A binder to this MoaD/ThiS family protein from Aquabacterium sp. faces a mixed chemical problem: it has to cover exposed aromatic and aliphatic side chains on a sheet and its neighbouring loops, while accommodating the charges around them and the polar backbone of the C-terminal tail.

Target sequence: MKITVRYFAQVRELLGPGEDLHWLADATDVPATVGELRQWLIGRSPQHAQALDASLPLRAACNQLMCSAQEPLPGGAEIAFFPPVTGG

Starting binder, a helical minibinder of 68 residues: PTEEEARIMGRMYRELMRYLRKLQKYGLGEEAYRFLLRFYYAMDKTDMEAMRSLVEEARKLLAIAEAQ

This is the structural model for those sequences.
Amino acid sequence: MKITVRYFAQVRELLGPGEDLHWLADATDVPATVGELRQWLIGRSPQHAQALDASLPLRAACNQLMCSAQEPLPGGAEIAFFPPVTGG
Amino acid sequence: PTEEEARIMGRMYRELMRYLRKLQKYGLGEEAYRFLLRFYYAMDKTDMEAMRSLVEEARKLLAIAEAQ
């Protein structure tokens, strides 16, 4: 499975513009939703954990459409993470 | 982007954010996030015309909301 991740604003400042992610066909721990993807990314490094921490009110989009944490991850999807308009 | 383009994009971003904060207060938060997402993708491509158009669209929607 292949997922493209994009980061904007403060998330981009910490993690760069984005990442290309690949899971082999026999991989375990493959995220099934946008929320699971965020948790998977949090586990990658301390910098990911800081930028994507579960307590941060980040918004997400799937293929340039706003989505919830429950959104399924189809193969080839592009997922964006970014902060809210104002503090909350 | 060049230094000049970055300065212009920064001004457009700040102008947009002023409109989007007000849209949220009028109960149009979902619309505000749609503008923000489109703006981020336009900014990533340095598409200055798309960014300016998005700021103008947000301004017009805010004017409609304020006139109610």

Every verdict on binding here is a prediction drawn from a modelled interface, with neither structures nor outcomes measured.

At the start, binder helix 1 lies against the target's tail, with M17, L20 and Q24 on target V85 and R21 on target T86. Binder helix 2 sets Y33, L37, Y40 and Y41 on the surface around target F8, M66 and F82, and its D44 pairs with target R6 and R12. Each step changes the best binder so far, which I call the reference.

The first step makes Y40→P and D44→E in the binder, and predicted affinity drops far below the reference. Binder Y40 had rested on target F8, A9 and F82, near the two salt bridges of binder D44, but the variant cannot be placed reliably on the target. Proline lacks the amide hydrogen a helix needs and is the likelier culprit, though the two changes are not separated. Neither is kept.

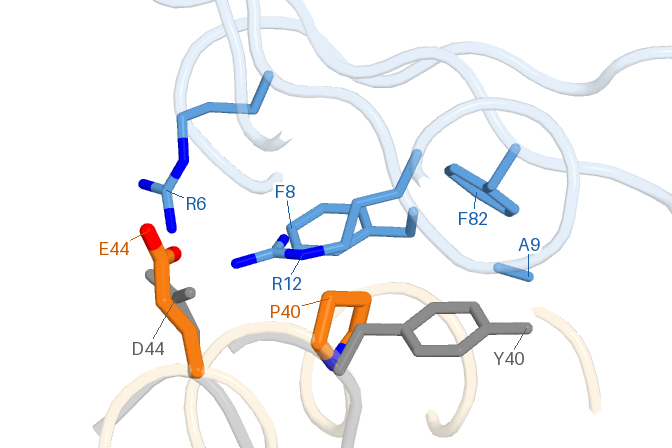
Y40→P and D44→E laid onto the earlier pose, with old side chains gray, new ones orange, and target R6, F8, A9, R12 and F82 blue. These views use one predicted model apiece and draw its polar contacts as dashes; some don't hold up in repeat predictions, and the text doesn't count them.

It seems that R34→Q, placed in the reference, favors binding in the model. The arginine had no consistent partner, whereas the glutamine hydrogen-bonds to the backbone of target Q64 and M66 and leans on target L65. A shorter, neutral amide, able both to donate and to accept, probably suits this exposed main chain better. The change is carried forward.

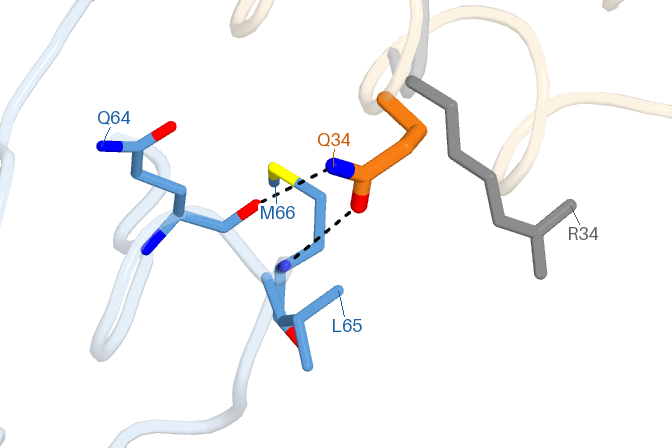
R34→Q beside target Q64, L65 and M66.

For L36→R, computed binding shows a large loss relative to the reference. The leucine lay against target F82, and with arginine there is no dependable docking arrangement. I suspect the cost is that of bringing a charge into a nonpolar spot where water cannot readily reach it. Leucine stays.

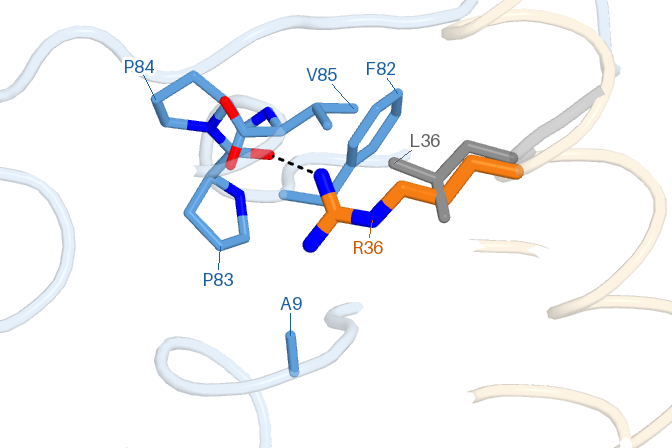
L36→R with target A9, F82, P83, P84 and V85.

With Y41→I on the binder, predicted affinity decreases sharply. The tyrosine touched target R6, F8, Q64 and E78 and hydrogen-bonded to that glutamate; isoleucine reaches only target Q64. The short, branched side chain apparently cannot span the site. Gains elsewhere, including a hydrogen bond from binder R21 to the backbone of target T86, do not compensate, and the change is dropped.

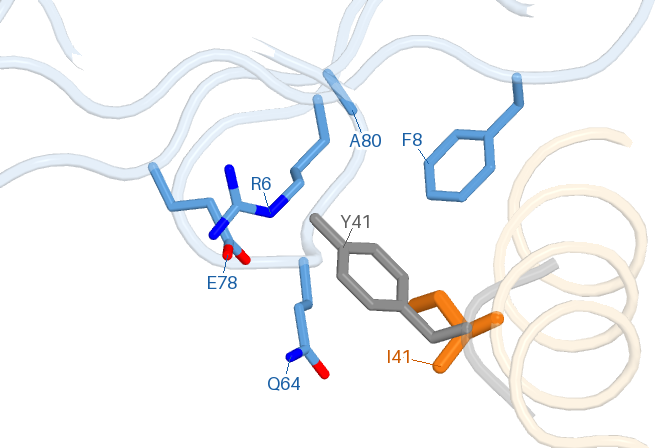
Y41→I among target R6, F8, Q64, E78 and A80.

Placed in the reference, Y41→F appears unfavorable to modelled binding. Phenylalanine keeps the ring's contacts with target R6, F8, Q64 and E78, but has no hydroxyl to donate to the carboxylate. The loss is milder than with isoleucine, which suggests that ring and hydroxyl each contribute. Tyrosine is retained.

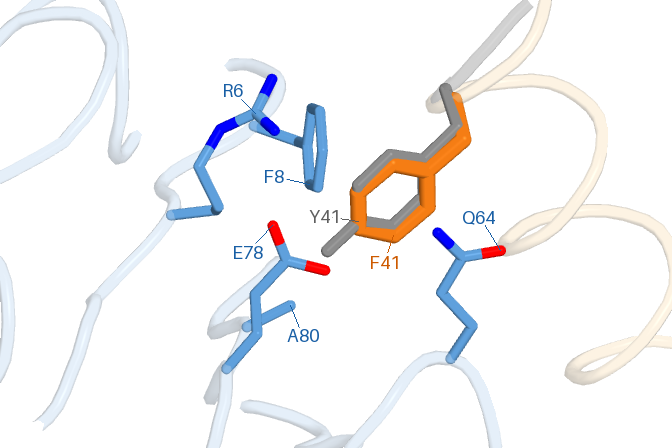
Y41→F with target R6, F8, Q64, E78 and A80.

For R21→K, the predicted result is rough parity with the reference. Arginine lay along target T86 and G87, and lysine keeps only the threonine, while binder Q34 picks up target M66. Either long, cationic side chain seems adequate here, and the reference is unchanged.

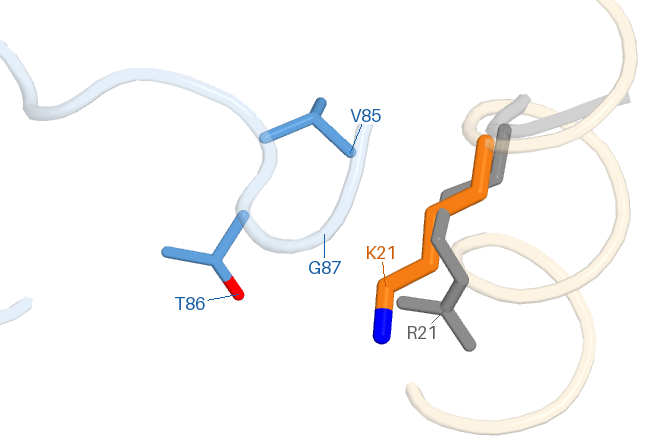
R21→K next to target V85, T86 and G87.

The next step puts Y41→P on the binder, and expected affinity falls steeply. No trustworthy pose emerges. Proline removes the ring and hydroxyl that engaged target R6, F8, Q64 and E78, and it probably distorts helix 2 as well. It is discarded.

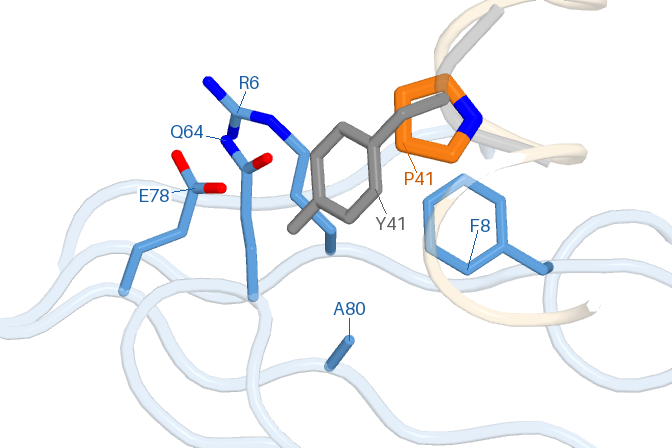
Y41→P laid onto the earlier pose, near target R6, F8, Q64 and E78.

Together, Q24→V and L37→W look strongly unfavorable to predicted binding. Binder Q24 had touched target V85, and binder L37 had nestled among target A61, Q64, L65, M66 and F82; the variant finds no convincing placement. An indole may be too bulky for the leucine's enclosed site, but this step alone cannot assign the blame. The pair is set aside.

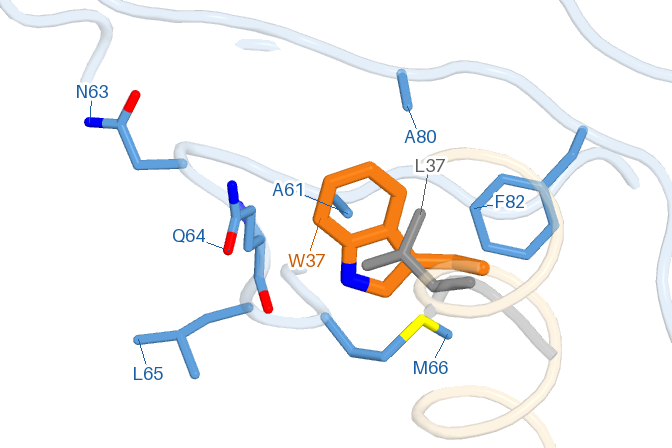
L37→W amid target A61, Q64, L65, M66 and F82.

For Y33→N, computed binding shows a large gain over the reference. Tyrosine contacted target R59, M66, P84 and V85. Asparagine still meets target M66 and P84 and preserves the hydrogen bond to the backbone of target V85. Around it, binder Q24 trades its packing on that valine for a hydrogen bond to its backbone, binder A32 now touches it, and binder Q34 reaches target M66. Binder R21 and L36 let go of target T86 and F82, respectively.

My reading is that the smaller residue satisfies the same backbone while letting the tail settle more comfortably against the binder. This variant becomes the reference.

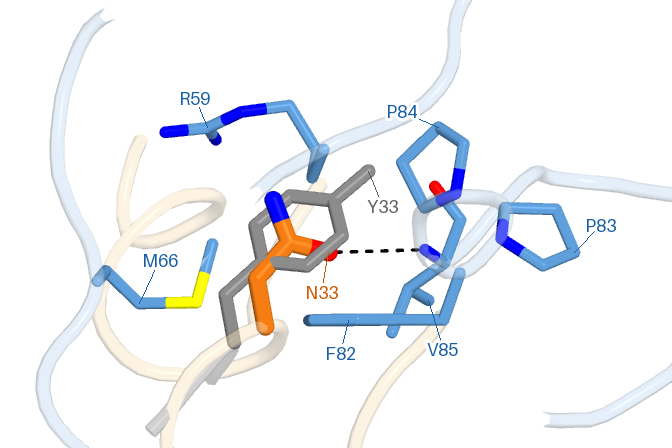
Y33→N with target R59, M66, P84 and V85.

With L37→P on the binder, predicted affinity is much reduced. Proline still touches target A61, M66 and F82, but loses target Q64, and binder Q34 loses its hydrogen bond to that residue's backbone. Binder A32 and N33 also shed contacts, while binder R21 and L36 gain some. Such a spread of effects suggests a disturbed helix, and leucine remains.

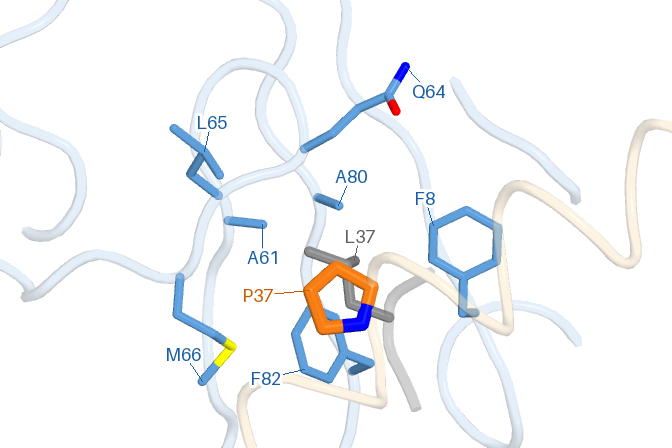
L37→P facing target A61, Q64, M66 and F82.

It seems that E30→T is unfavorable to binding in the model. The glutamate formed a salt bridge with target R59, whereas threonine only grazes target M66. Several packing contacts shift elsewhere, but the missing charge pair is the simplest explanation. The change is not kept.

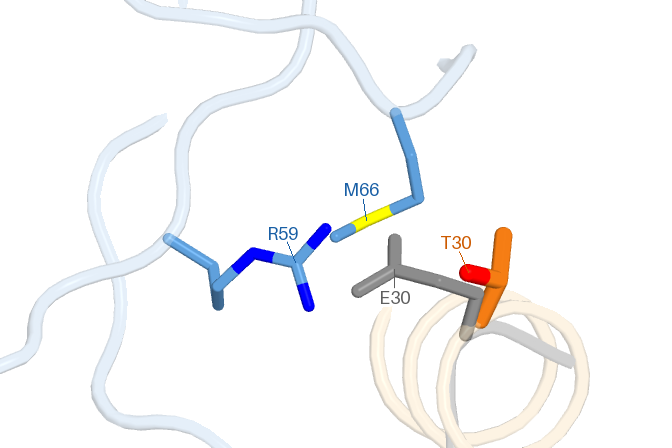
E30→T beside target R59 and M66.

For Y41→W, the prediction is a heavy loss of binding relative to the reference. Tryptophan touches the same target residues, R6, F8, Q64 and E78, without the hydrogen bond to the glutamate. Phenylalanine also lacked that bond and cost less, albeit in an earlier reference, so the contacts do not explain the size of this loss. The larger ring may fit awkwardly. Tyrosine stays.

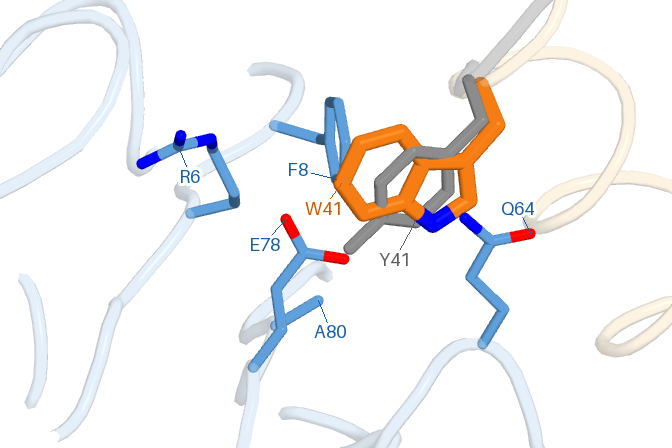
Y41→W against target R6, F8, Q64, E78 and A80.

With Q34→E and L36→F on the binder, computed affinity decreases. The phenylalanine adds target A9 and F82 to the leucine's contact with target V85, and binder Y40 gains a hydrogen bond to the backbone of target A9. The glutamate, however, loses the hydrogen bonds to the backbone of target Q64 and M66, and binder Q24 loses its bond to target V85. A carboxylate cannot donate to a carbonyl as an amide can, which could account for the result, although neither change is tested alone. Both are dropped.

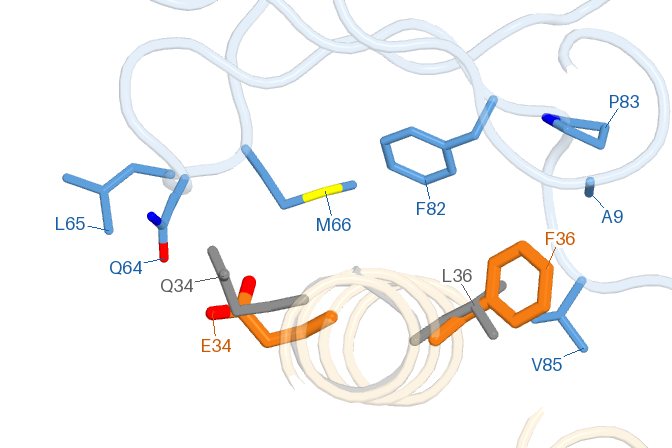
Q34→E and L36→F with target A9, Q64, M66, F82 and V85.

In the reference, L20→I appears to weaken predicted binding. Both isomers rest on target V85, and binder Q24 even gains packing there, so the contacts offer no clear reason. Branching at the β-carbon may suit the helix less well. Leucine is retained.

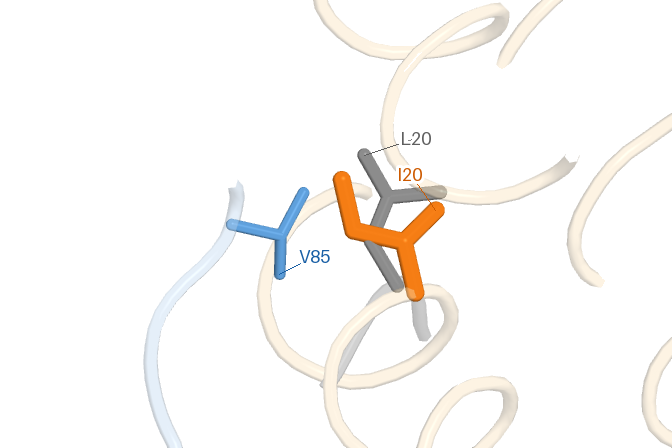
L20→I next to target V85.

For E5→Q with Q24→V, modelled binding shows a gain over the reference. Binder position 5 has no lasting contact with the target in either form. Valine gives up the glutamine's hydrogen bond to the backbone of target V85 but lies along target V85, T86 and G87, and binder K25 now reaches that glycine too. Broader packing on the tail is a plausible cause, though a contribution from E5→Q cannot be excluded. The result also casts more suspicion on L37→W in the earlier pair. E5→Q and Q24→V are both carried forward.

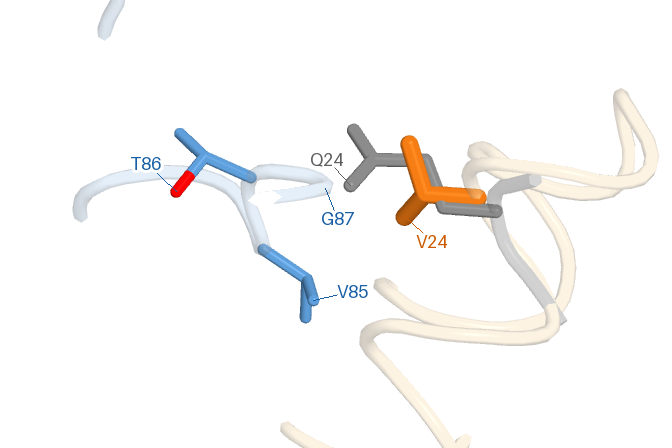
Q24→V along target V85, T86 and G87.

With E30→K on the binder, expected affinity goes down. The glutamate paired with target R59 and touched target M66, while lysine finds no stable partner, and binder V24, K25 and Q34 each lose some packing. Taken with the threonine result, this argues for a negative charge opposite the target's arginine. Glutamate stays.

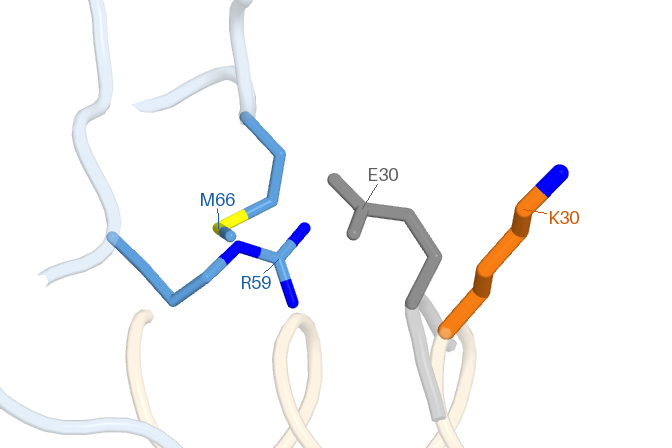
E30→K near target R59 and M66.

It seems that R21→T, placed in the reference, makes little difference to predicted binding. The arginine by now only brushes target V85, T86 and G87, and threonine rests on the glycine. As with lysine, little appears to depend on this side chain, and the reference stands.

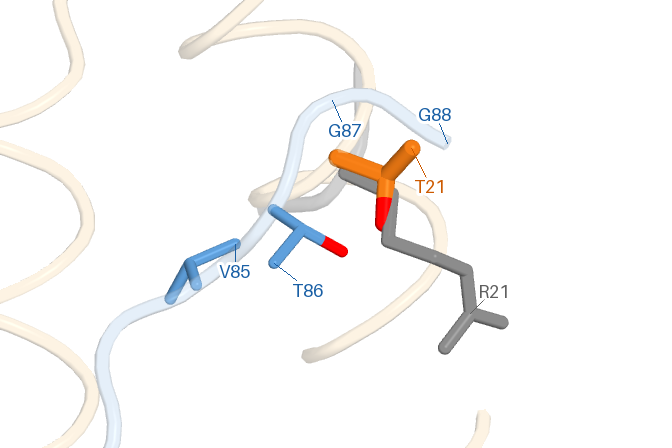
R21→T with target V85, T86, G87 and G88.

The best design overall carries E5→Q, Q24→V, Y33→N and R34→Q. It is predicted to bind far better than the start, and its interface is modelled with confidence.

Final binder: PTEEQARIMGRMYRELMRYLRKLVKYGLGEEANQFLLRFYYAMDKTDMEAMRSLVEEARKLLAIAEAQ

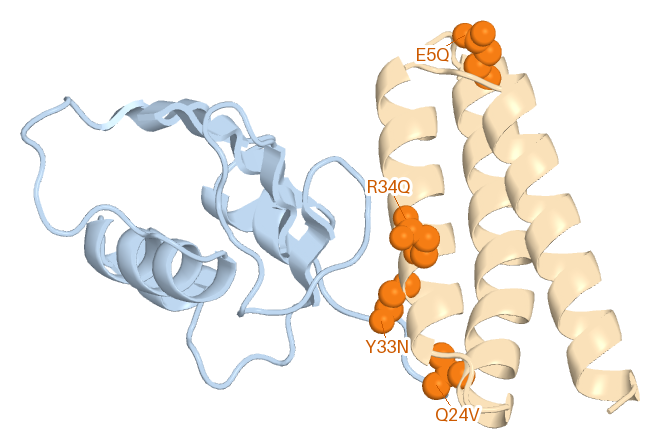
The final complex, with the target pale blue, the binder pale orange and side chains that differ from the start as orange spheres.

What the predictions favor against this target is a helix that covers the hydrophobic patch and meets the polar groups around it. In the middle, binder L37 sits among target F8, A61, M66 and F82, with binder Y40 on the two phenylalanines. Binder position 41 does best with tyrosine, whose ring packs while its hydroxyl bonds to target E78. Compact, neutral amides suit the exposed main chain, with binder N33 at target V85 and binder Q34 at target Q64 and M66. Acids meet the flanking arginines: binder E30 pairs with target R59, and binder D44, never varied alone, with target R6 and R12.

Along the target's tail, the models favor nonpolar packing from binder L20, V24, A32 and L36, while binder position 21 tolerates arginine, lysine or threonine. They argue against proline within binder helix 2, arginine at 36, isoleucine at 20, loss of the acid at 30, and isoleucine, phenylalanine or tryptophan at 41. They also disfavor a bulky ring at binder position 33, and probably at 37, so a side chain that touches more of the target is not necessarily the better choice.